Designing an antibody Fv against a bacterial glutaredoxin

A tyrosine sat between the two cysteines of the target's Cys-Pro-Tyr-Cys motif, near the start of a helix, on the surface facing our antibody. The target was a bacterial glutaredoxin, a small thiol-disulfide redox protein. Every structure and outcome here was computed, and none was tested by experiment.

The target sequence: MPKAEVKIYTTDYCPYCKKAKSLLASKGLKYEEIDITNDPDTRSKLVQMTGRNTVPQIFINSKHIGGYTDLERDNMSGHLDLLLNEQESES

The starting Fv: VH: QVQLVETGGGLVQPGGSLRLSCEASEIPLSTYDMTWVRQAPGKGLEWVSLIEDDGEKYLSDSLKGRFTVSRDNSKNTMNLEMNSLRAGDTAVYYCARIHVFSPDDGNVWGQGTTVTVSS VL: AIQLTQSPSSLSASVGDRVTITCQATHDLFIGDNWYQQKPGKAPKLLIYDASPLQTGVPSRFSGSGFGTTFTFTISSLQPEDIATYFCHQELDNNEIFGPGTKVEIK

The predicted pose of the binder on its target:
């Protein structure tokens, strides 16, 4: 069973996208990067799904975490580790 | 209060060299992205260089080969080495923390240091 | 290359007037813009980040809006202390992009 399923929506030249990917990698997480730089349909769908007009947008096990500052807040509070431990227990 | 102070500016001949320093108070520079921005007299803001928290360095394409950015963590300083200076390098040079990583971070600029390249 | 433009390049208005400055980006990076105020001889001061939120301590007469490639900065009632040059800006992953600035003067 793979560990947690992580998706991150990004554009080119986005500094917080780079920071978010670095944070995920520091936790040993493999993630699917969805580059929407030239993809207006996916941008519109992302806005409908999240209510957010920005990247990055991070999903873990289909749960919307938010952007980089949301991910960092979850990391600093230990909530991110709890999410990852839940997935490991289920596998 | 977080403060950034630039030093090392002055009058220099074309072809000369100068070293600018940015000293930070109350924050370790190694935990932030740090930026040099310059402003020629009467002109707009021009990005010069970035050094990321992980140590990766970026310079404006027009300045590569003449300028070098570095960080000295033991002194908590960011430095800009400027070589082969030209009249077009005359500017106020600012150091800044522009990228904000948490709600408690602030956007911070130094007061700038003036470099004048004149024969 | 990614660039920002601003319009107008300069303007002159009376105290109490509404002032609007537009910033255009060449690329839609799905990020907001920032707005700086700079007075002569001073460092830039951040007023607005991520298109609309005000930096702490910034008067409510300042506002920003926009997304995609078009961003707007507004002073609802111009005051004498608002004489300055205003820059839009976007953060990029390995550099910074500034607009050319808009000089605001009082008539």

Numbering is sequential along each chain. Binder residues carry VH or VL, and unlabelled residues are the target's.

In the starting model, our tyrosine, Tyr16, hydrogen-bonded to VL Glu91 and the backbone of VH Val100. Acidic VH residues paired with Lys18 and Lys19, VL loops gathered around Tyr13, and VL Phe30 lay among Ile36, Arg43, Val47 and the loop from Asn53 to Val55. Each round modified the best design so far, which we will call the reference.

Round one combined VH F101S with VL D28N and F30W, and the predicted interaction suffered. Serine removed a ring that had rested against Lys19 and Tyr68, asparagine removed the charge paired with Arg43, and tryptophan enlarged the side chain beside Val55. Any of these could have hurt, but the variant could not be placed reliably, so its contacts remained unknown.

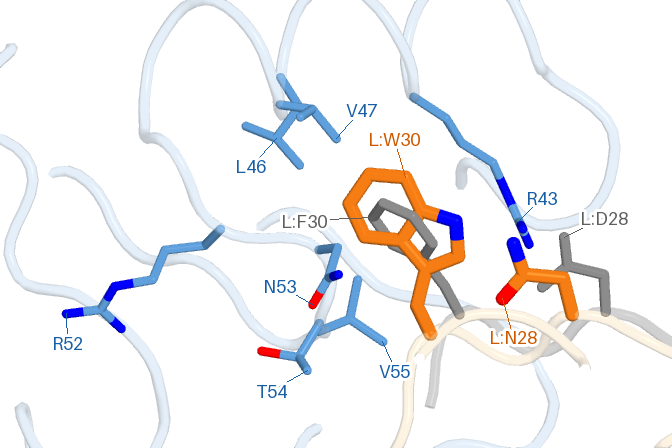
VL F30W and D28N near Arg43, Val47 and Val55, with old side chains gray, new ones orange and target residues blue. These views use one predicted model apiece and draw its polar contacts as dashes; a bond that most other predictions lack is treated as absent in the text.

With VH E52R and VL D28Y and L29P, in round two, the binder likely ranked below the reference. The original acids had formed salt bridges with Lys18 and Arg43, while VL Leu29 had leaned on Tyr13. No dependable pose emerged, though arginine facing a lysine could be repelled, and proline might distort CDR-L1.

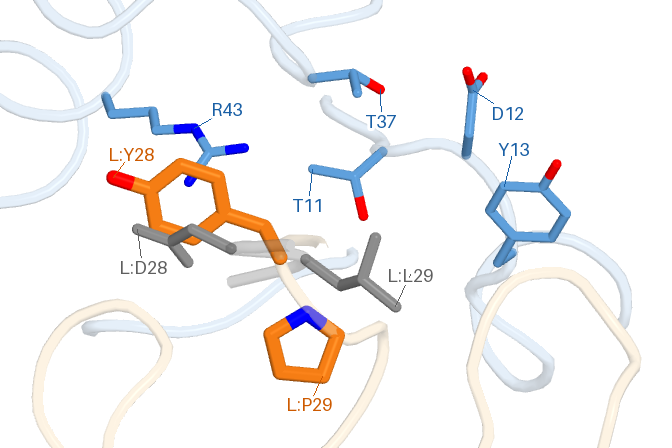
VL L29P and D28Y, laid onto the earlier design's pose, near Thr11, Tyr13 and Arg43.

Round three applied VH H99R with VL L29I and F30L, and yielded a predicted looser binder. VH His99 had only grazed Pro15 and Tyr16, whereas the VL pair had nestled against Tyr13 and the patch around Ile36. Reshaping that packing may have been costly, but the new geometry was too uncertain to tell.

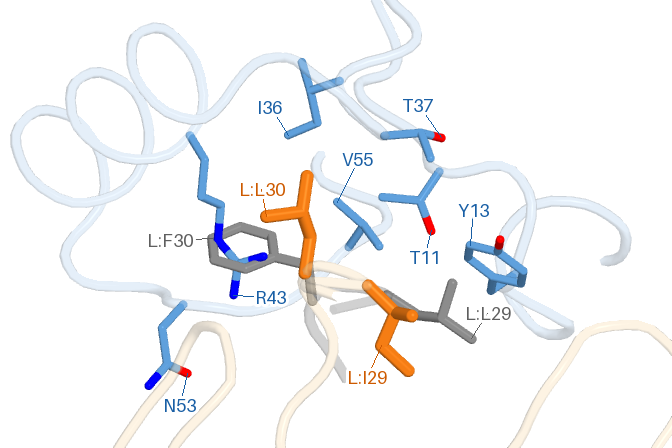
VL F30L and L29I beside Tyr13, Ile36, Arg43 and Val55.

Round four tried VL E91D and N95Y, and the computed call was worse. In CDR-L3, VL Glu91 had both touched and hydrogen-bonded to Tyr16, while VL Asn95 had no lasting contact. Without a trustworthy pose, nothing separated the shorter acid from the added ring.

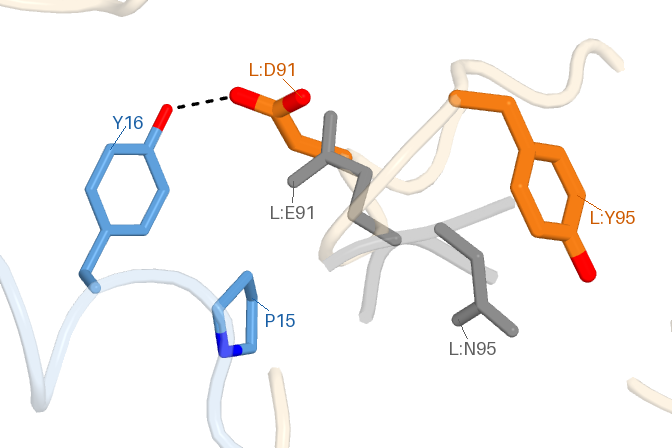
VL E91D and N95Y, shown with Pro15 and Tyr16.

In round five, VH V100G and VL L92A rendered the binder less potent in predicted binding. The valine's backbone had bonded to Tyr16, and the leucine had brushed Tyr13 and Pro15. Trimming both may have loosened the loops, although the model settled on no clear arrangement. The starting design remained the reference.

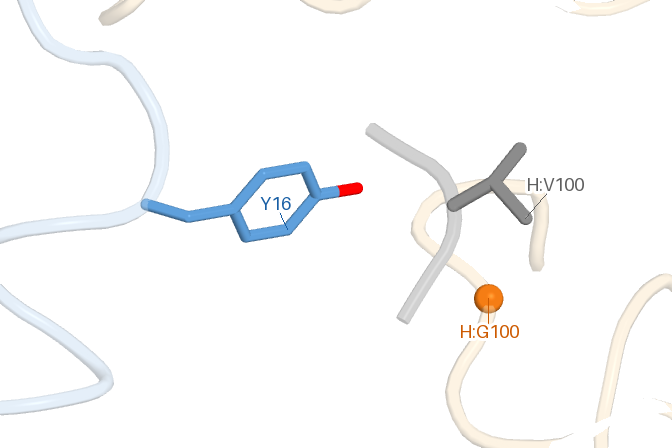
VH V100G next to Tyr16.

Round six brought VH H99R together with VL G32A and A51T, and the predicted interaction benefited. VH Arg99 skimmed Pro15 and Tyr16 much as histidine had, VL Ala32 just reached Thr54, and VL Thr51 made no persistent contact. Elsewhere, the framework residue VL Phe67 settled against Val47, while VL Leu29 lost its backbone hydrogen bond to Thr11. A small shift in how VL sat may have helped. All three mutations were carried forward.

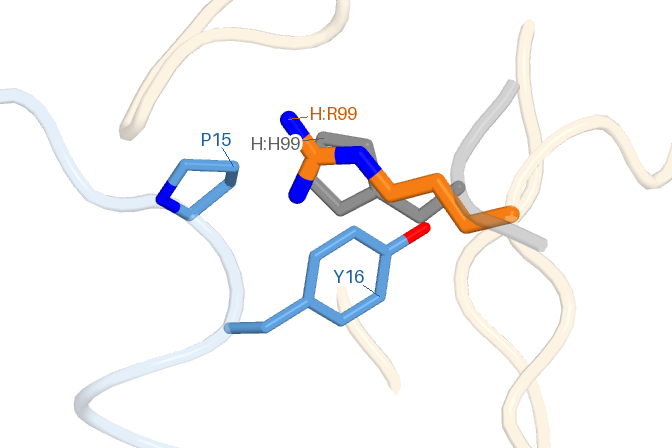
VH H99R beside Pro15 and Tyr16.

With VH S102H and the reversion VL A32G, in round seven, the binder likely ranked alongside the reference. Histidine pressed against Glu72, which serine had hardly reached. VL Leu29 regained its bond to Thr11 and VL Phe67 left Val47, suggesting that VL position 32 influenced this trade. Neither mutation was kept.

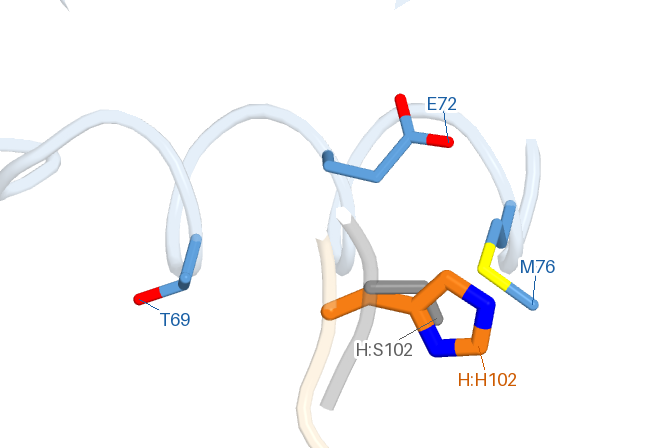
VH S102H near Thr69, Glu72 and Met76.

Round eight applied VH F101I and VL I31Q, and yielded a binder predicted to be about equivalent to the reference. Isoleucine gave up the ring's packing against Tyr16, Lys19 and Tyr68, glutamine made only glancing contacts, and VL Phe30 lost its backbone bond to Val55. The contacts did not explain why these losses were tolerated. The reference stood.

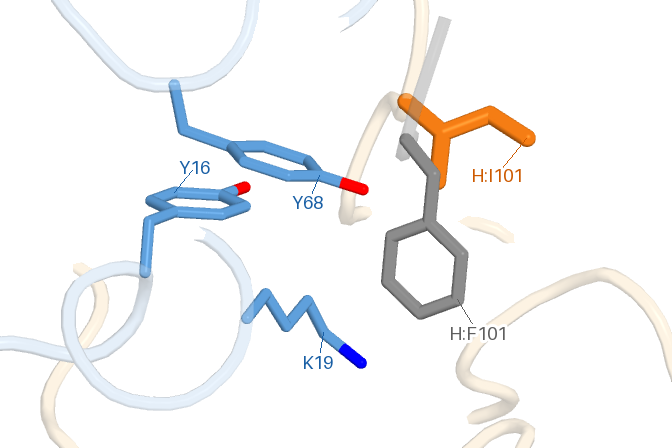
VH F101I among Tyr16, Lys19 and Tyr68.

Round nine tried VL F30M and L92F, and the computed call was better. Methionine kept the backbone bond to Val55 and the surrounding packing, except at Val47. VL Phe92 now lay against Tyr13, plausibly because a ring offered that tyrosine more surface than leucine had. VH Arg99 closed on Tyr16 and VL Asp28 gained a hydrogen bond to Asn53, while VH Phe101 exchanged Lys19 and Tyr68 for Thr69, and VL Asp93 stopped packing against Tyr13. Both mutations entered the reference, sharing the credit.

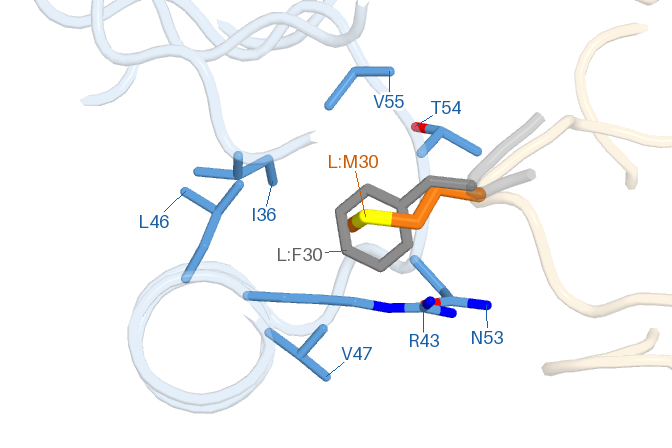
VL F30M surrounded by Ile36, Arg43, Val47, Asn53 and Val55.

In round ten, VH D33L and VL I31P rendered the binder far less potent in predicted binding. Leucine could not replace the salt bridge from CDR-H1 to Lys19. VL Ile31 had made little contact, but proline there might have strained the neighbouring backbone that bonded to Val55. The complex was too poorly defined to confirm either idea.

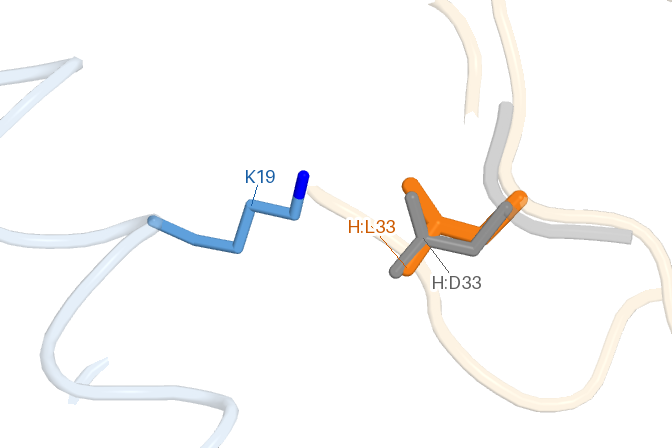
VH D33L opposite Lys19.

Round eleven paired VH F101M with VL E91D, and the predicted interaction benefited. Methionine lay against Tyr16 and Thr69 as phenylalanine had, and aspartate preserved both the hydrogen bond and the packing at Tyr16. VL Asp93 resumed packing against Tyr13, perhaps reflecting a better fit of CDR-L3. Both mutations were kept. Notice that VL E91D had been in a losing pair in round four, with a different partner and background.

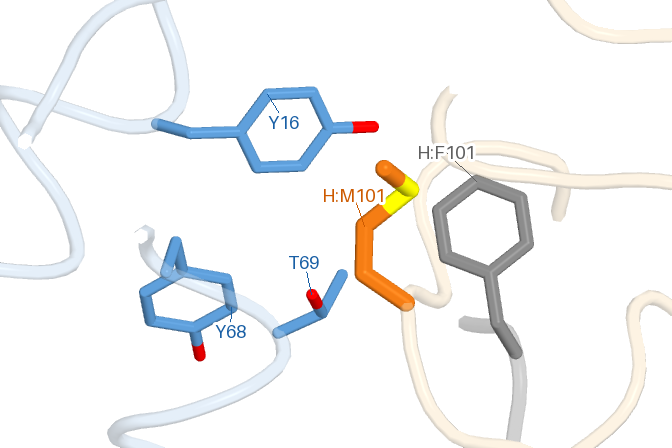
VH F101M near Tyr16, Tyr68 and Thr69.

With VH R99P and VL Y49Q, in round twelve, the binder was predicted to rank far below the reference. The arginine had rested on Pro15, and the framework tyrosine on Thr69. Their replacements made only faint contact, and VL Asp91 no longer packed against Tyr16. Support around that tyrosine seemed to have thinned, possibly because proline also constrained CDR-H3.

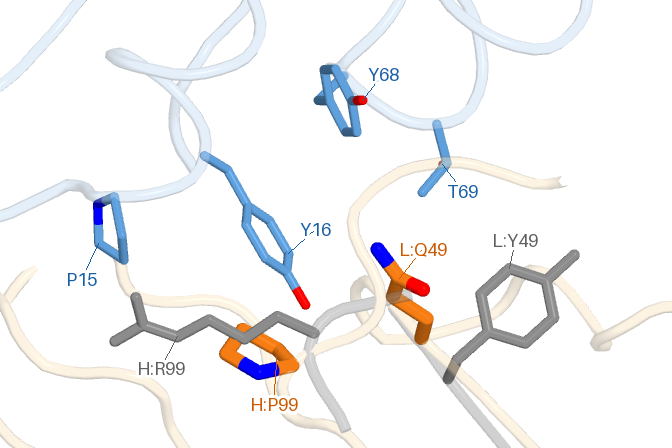
VH R99P and VL Y49Q with Pro15, Tyr16, Tyr68 and Thr69.

Round thirteen applied VH M101H and VL D28R, and yielded a binder predicted to be far looser. Histidine still met Tyr16 and made a backbone hydrogen bond with Thr69. VL Arg28, however, lost the salt bridge to Arg43 and the bond to Asn53, and put a positive charge near another. VL Met30 let go of Ile36, and Thr69 lost its packing with VL Tyr49 and its bond to VL Asp50, though VL Leu29 bonded to Thr11 again. The charge reversal was a plausible cause, but was not isolated.

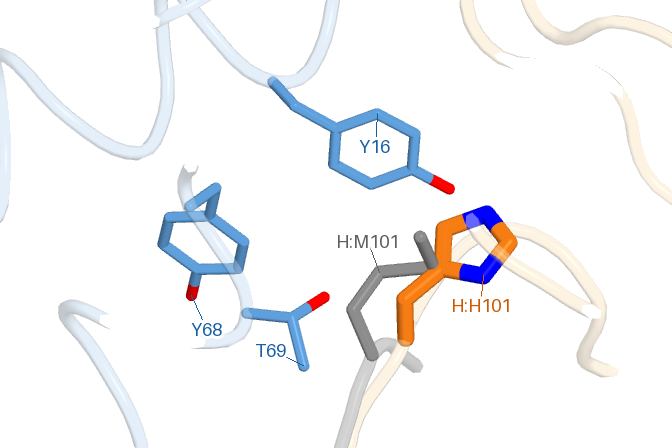
VH M101H beside Tyr16, Tyr68 and Thr69.

In round fourteen, VH D33S and the reversion VH R99H rendered the binder far less potent in predicted binding. Serine scarcely reached Lys19, histidine lay against Tyr16 and Lys19 instead of Pro15, and VL Asp50 lost its packing with Thr69. As in round ten, a large drop accompanied removal of the acid facing Lys19, which suggested that this salt bridge mattered, although each loss came with another mutation.

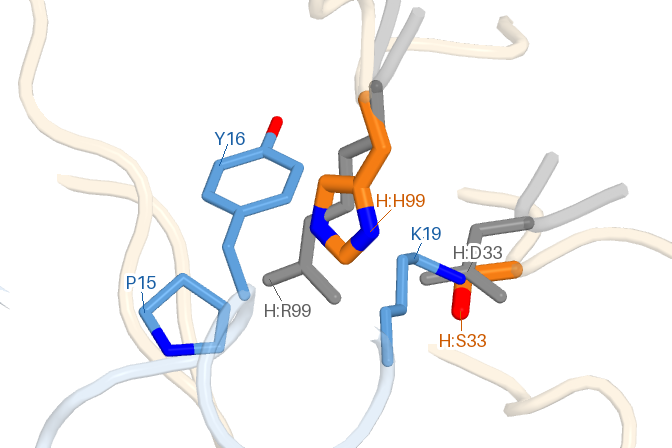
VH R99H and D33S near Pro15, Tyr16 and Lys19.

Round fifteen combined VL I31L and P53R, and the predicted interaction benefited. Leucine, like isoleucine, touched the target only lightly. In CDR-L2, where proline had made no stable contact, arginine reached Thr69 and formed a salt bridge with Asp70. That pairing may have outweighed both its closeness to the positive Arg52 and Arg73 and the packing that VL Tyr49 and VL Asp50 lost at Thr69. Both mutations were kept.

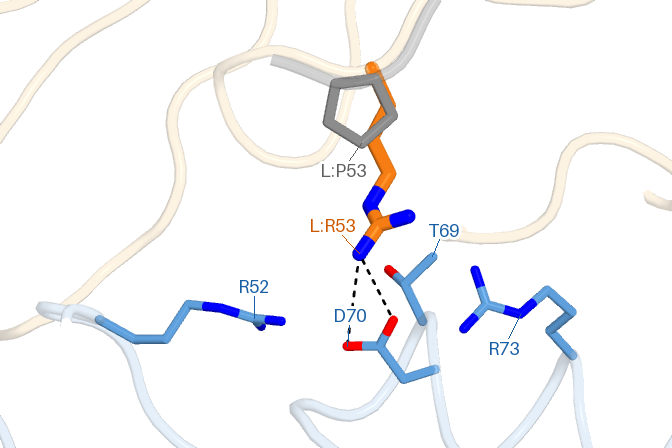
VL P53R among Arg52, Thr69, Asp70 and Arg73.

That design was the best overall, and was predicted to bind far better than the start. It carried VH H99R and F101M, with VL F30M, I31L, G32A, A51T, P53R, E91D and L92F.

Its sequence: VH: QVQLVETGGGLVQPGGSLRLSCEASEIPLSTYDMTWVRQAPGKGLEWVSLIEDDGEKYLSDSLKGRFTVSRDNSKNTMNLEMNSLRAGDTAVYYCARIRVMSPDDGNVWGQGTTVTVSS VL: AIQLTQSPSSLSASVGDRVTITCQATHDLMLADNWYQQKPGKAPKLLIYDTSRLQTGVPSRFSGSGFGTTFTFTISSLQPEDIATYFCHQDFDNNEIFGPGTKVEIK

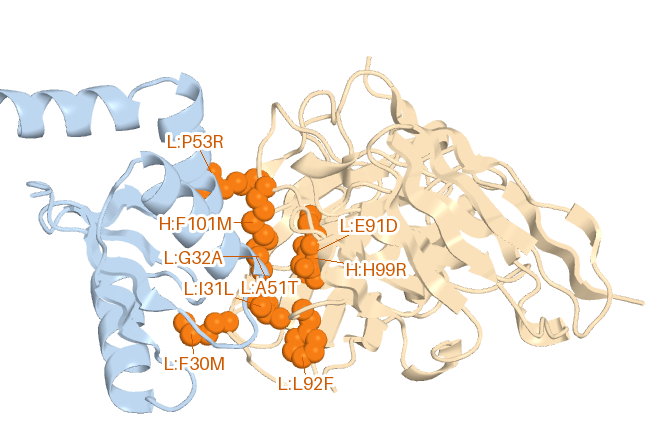
The whole final complex, with the target pale blue, the binder pale orange and side chains that differ from the start as orange spheres.

So what did this target want? The predictions favored acids facing its basic residues: VH Asp33 at Lys19, VH Glu52 and VH Asp54 at Lys18, and VL Asp28 at Arg43. Opposite the acidic Asp70, the favored design placed VL Arg53.

Between those charges, the predictions favored a flexible hydrophobic side chain, VL Met30, beside Ile36, with its backbone bonded to Val55. Tyr13 was held by VL Leu29, the aromatic VL Phe92 and the backbone of VL Asp93. Tyr16 took a hydrogen bond from VL Asp91 and packing from VH Met101, with VH Arg99 alongside on Pro15.

They disfavored combinations that removed or reversed the acids at VH 33, VH 52 or VL 28, put proline into CDR-L1 or CDR-H3, or trimmed VH 100 and VL 92 together. Because mutations always arrived in groups, these preferences held most firmly for the combinations in which they were tried.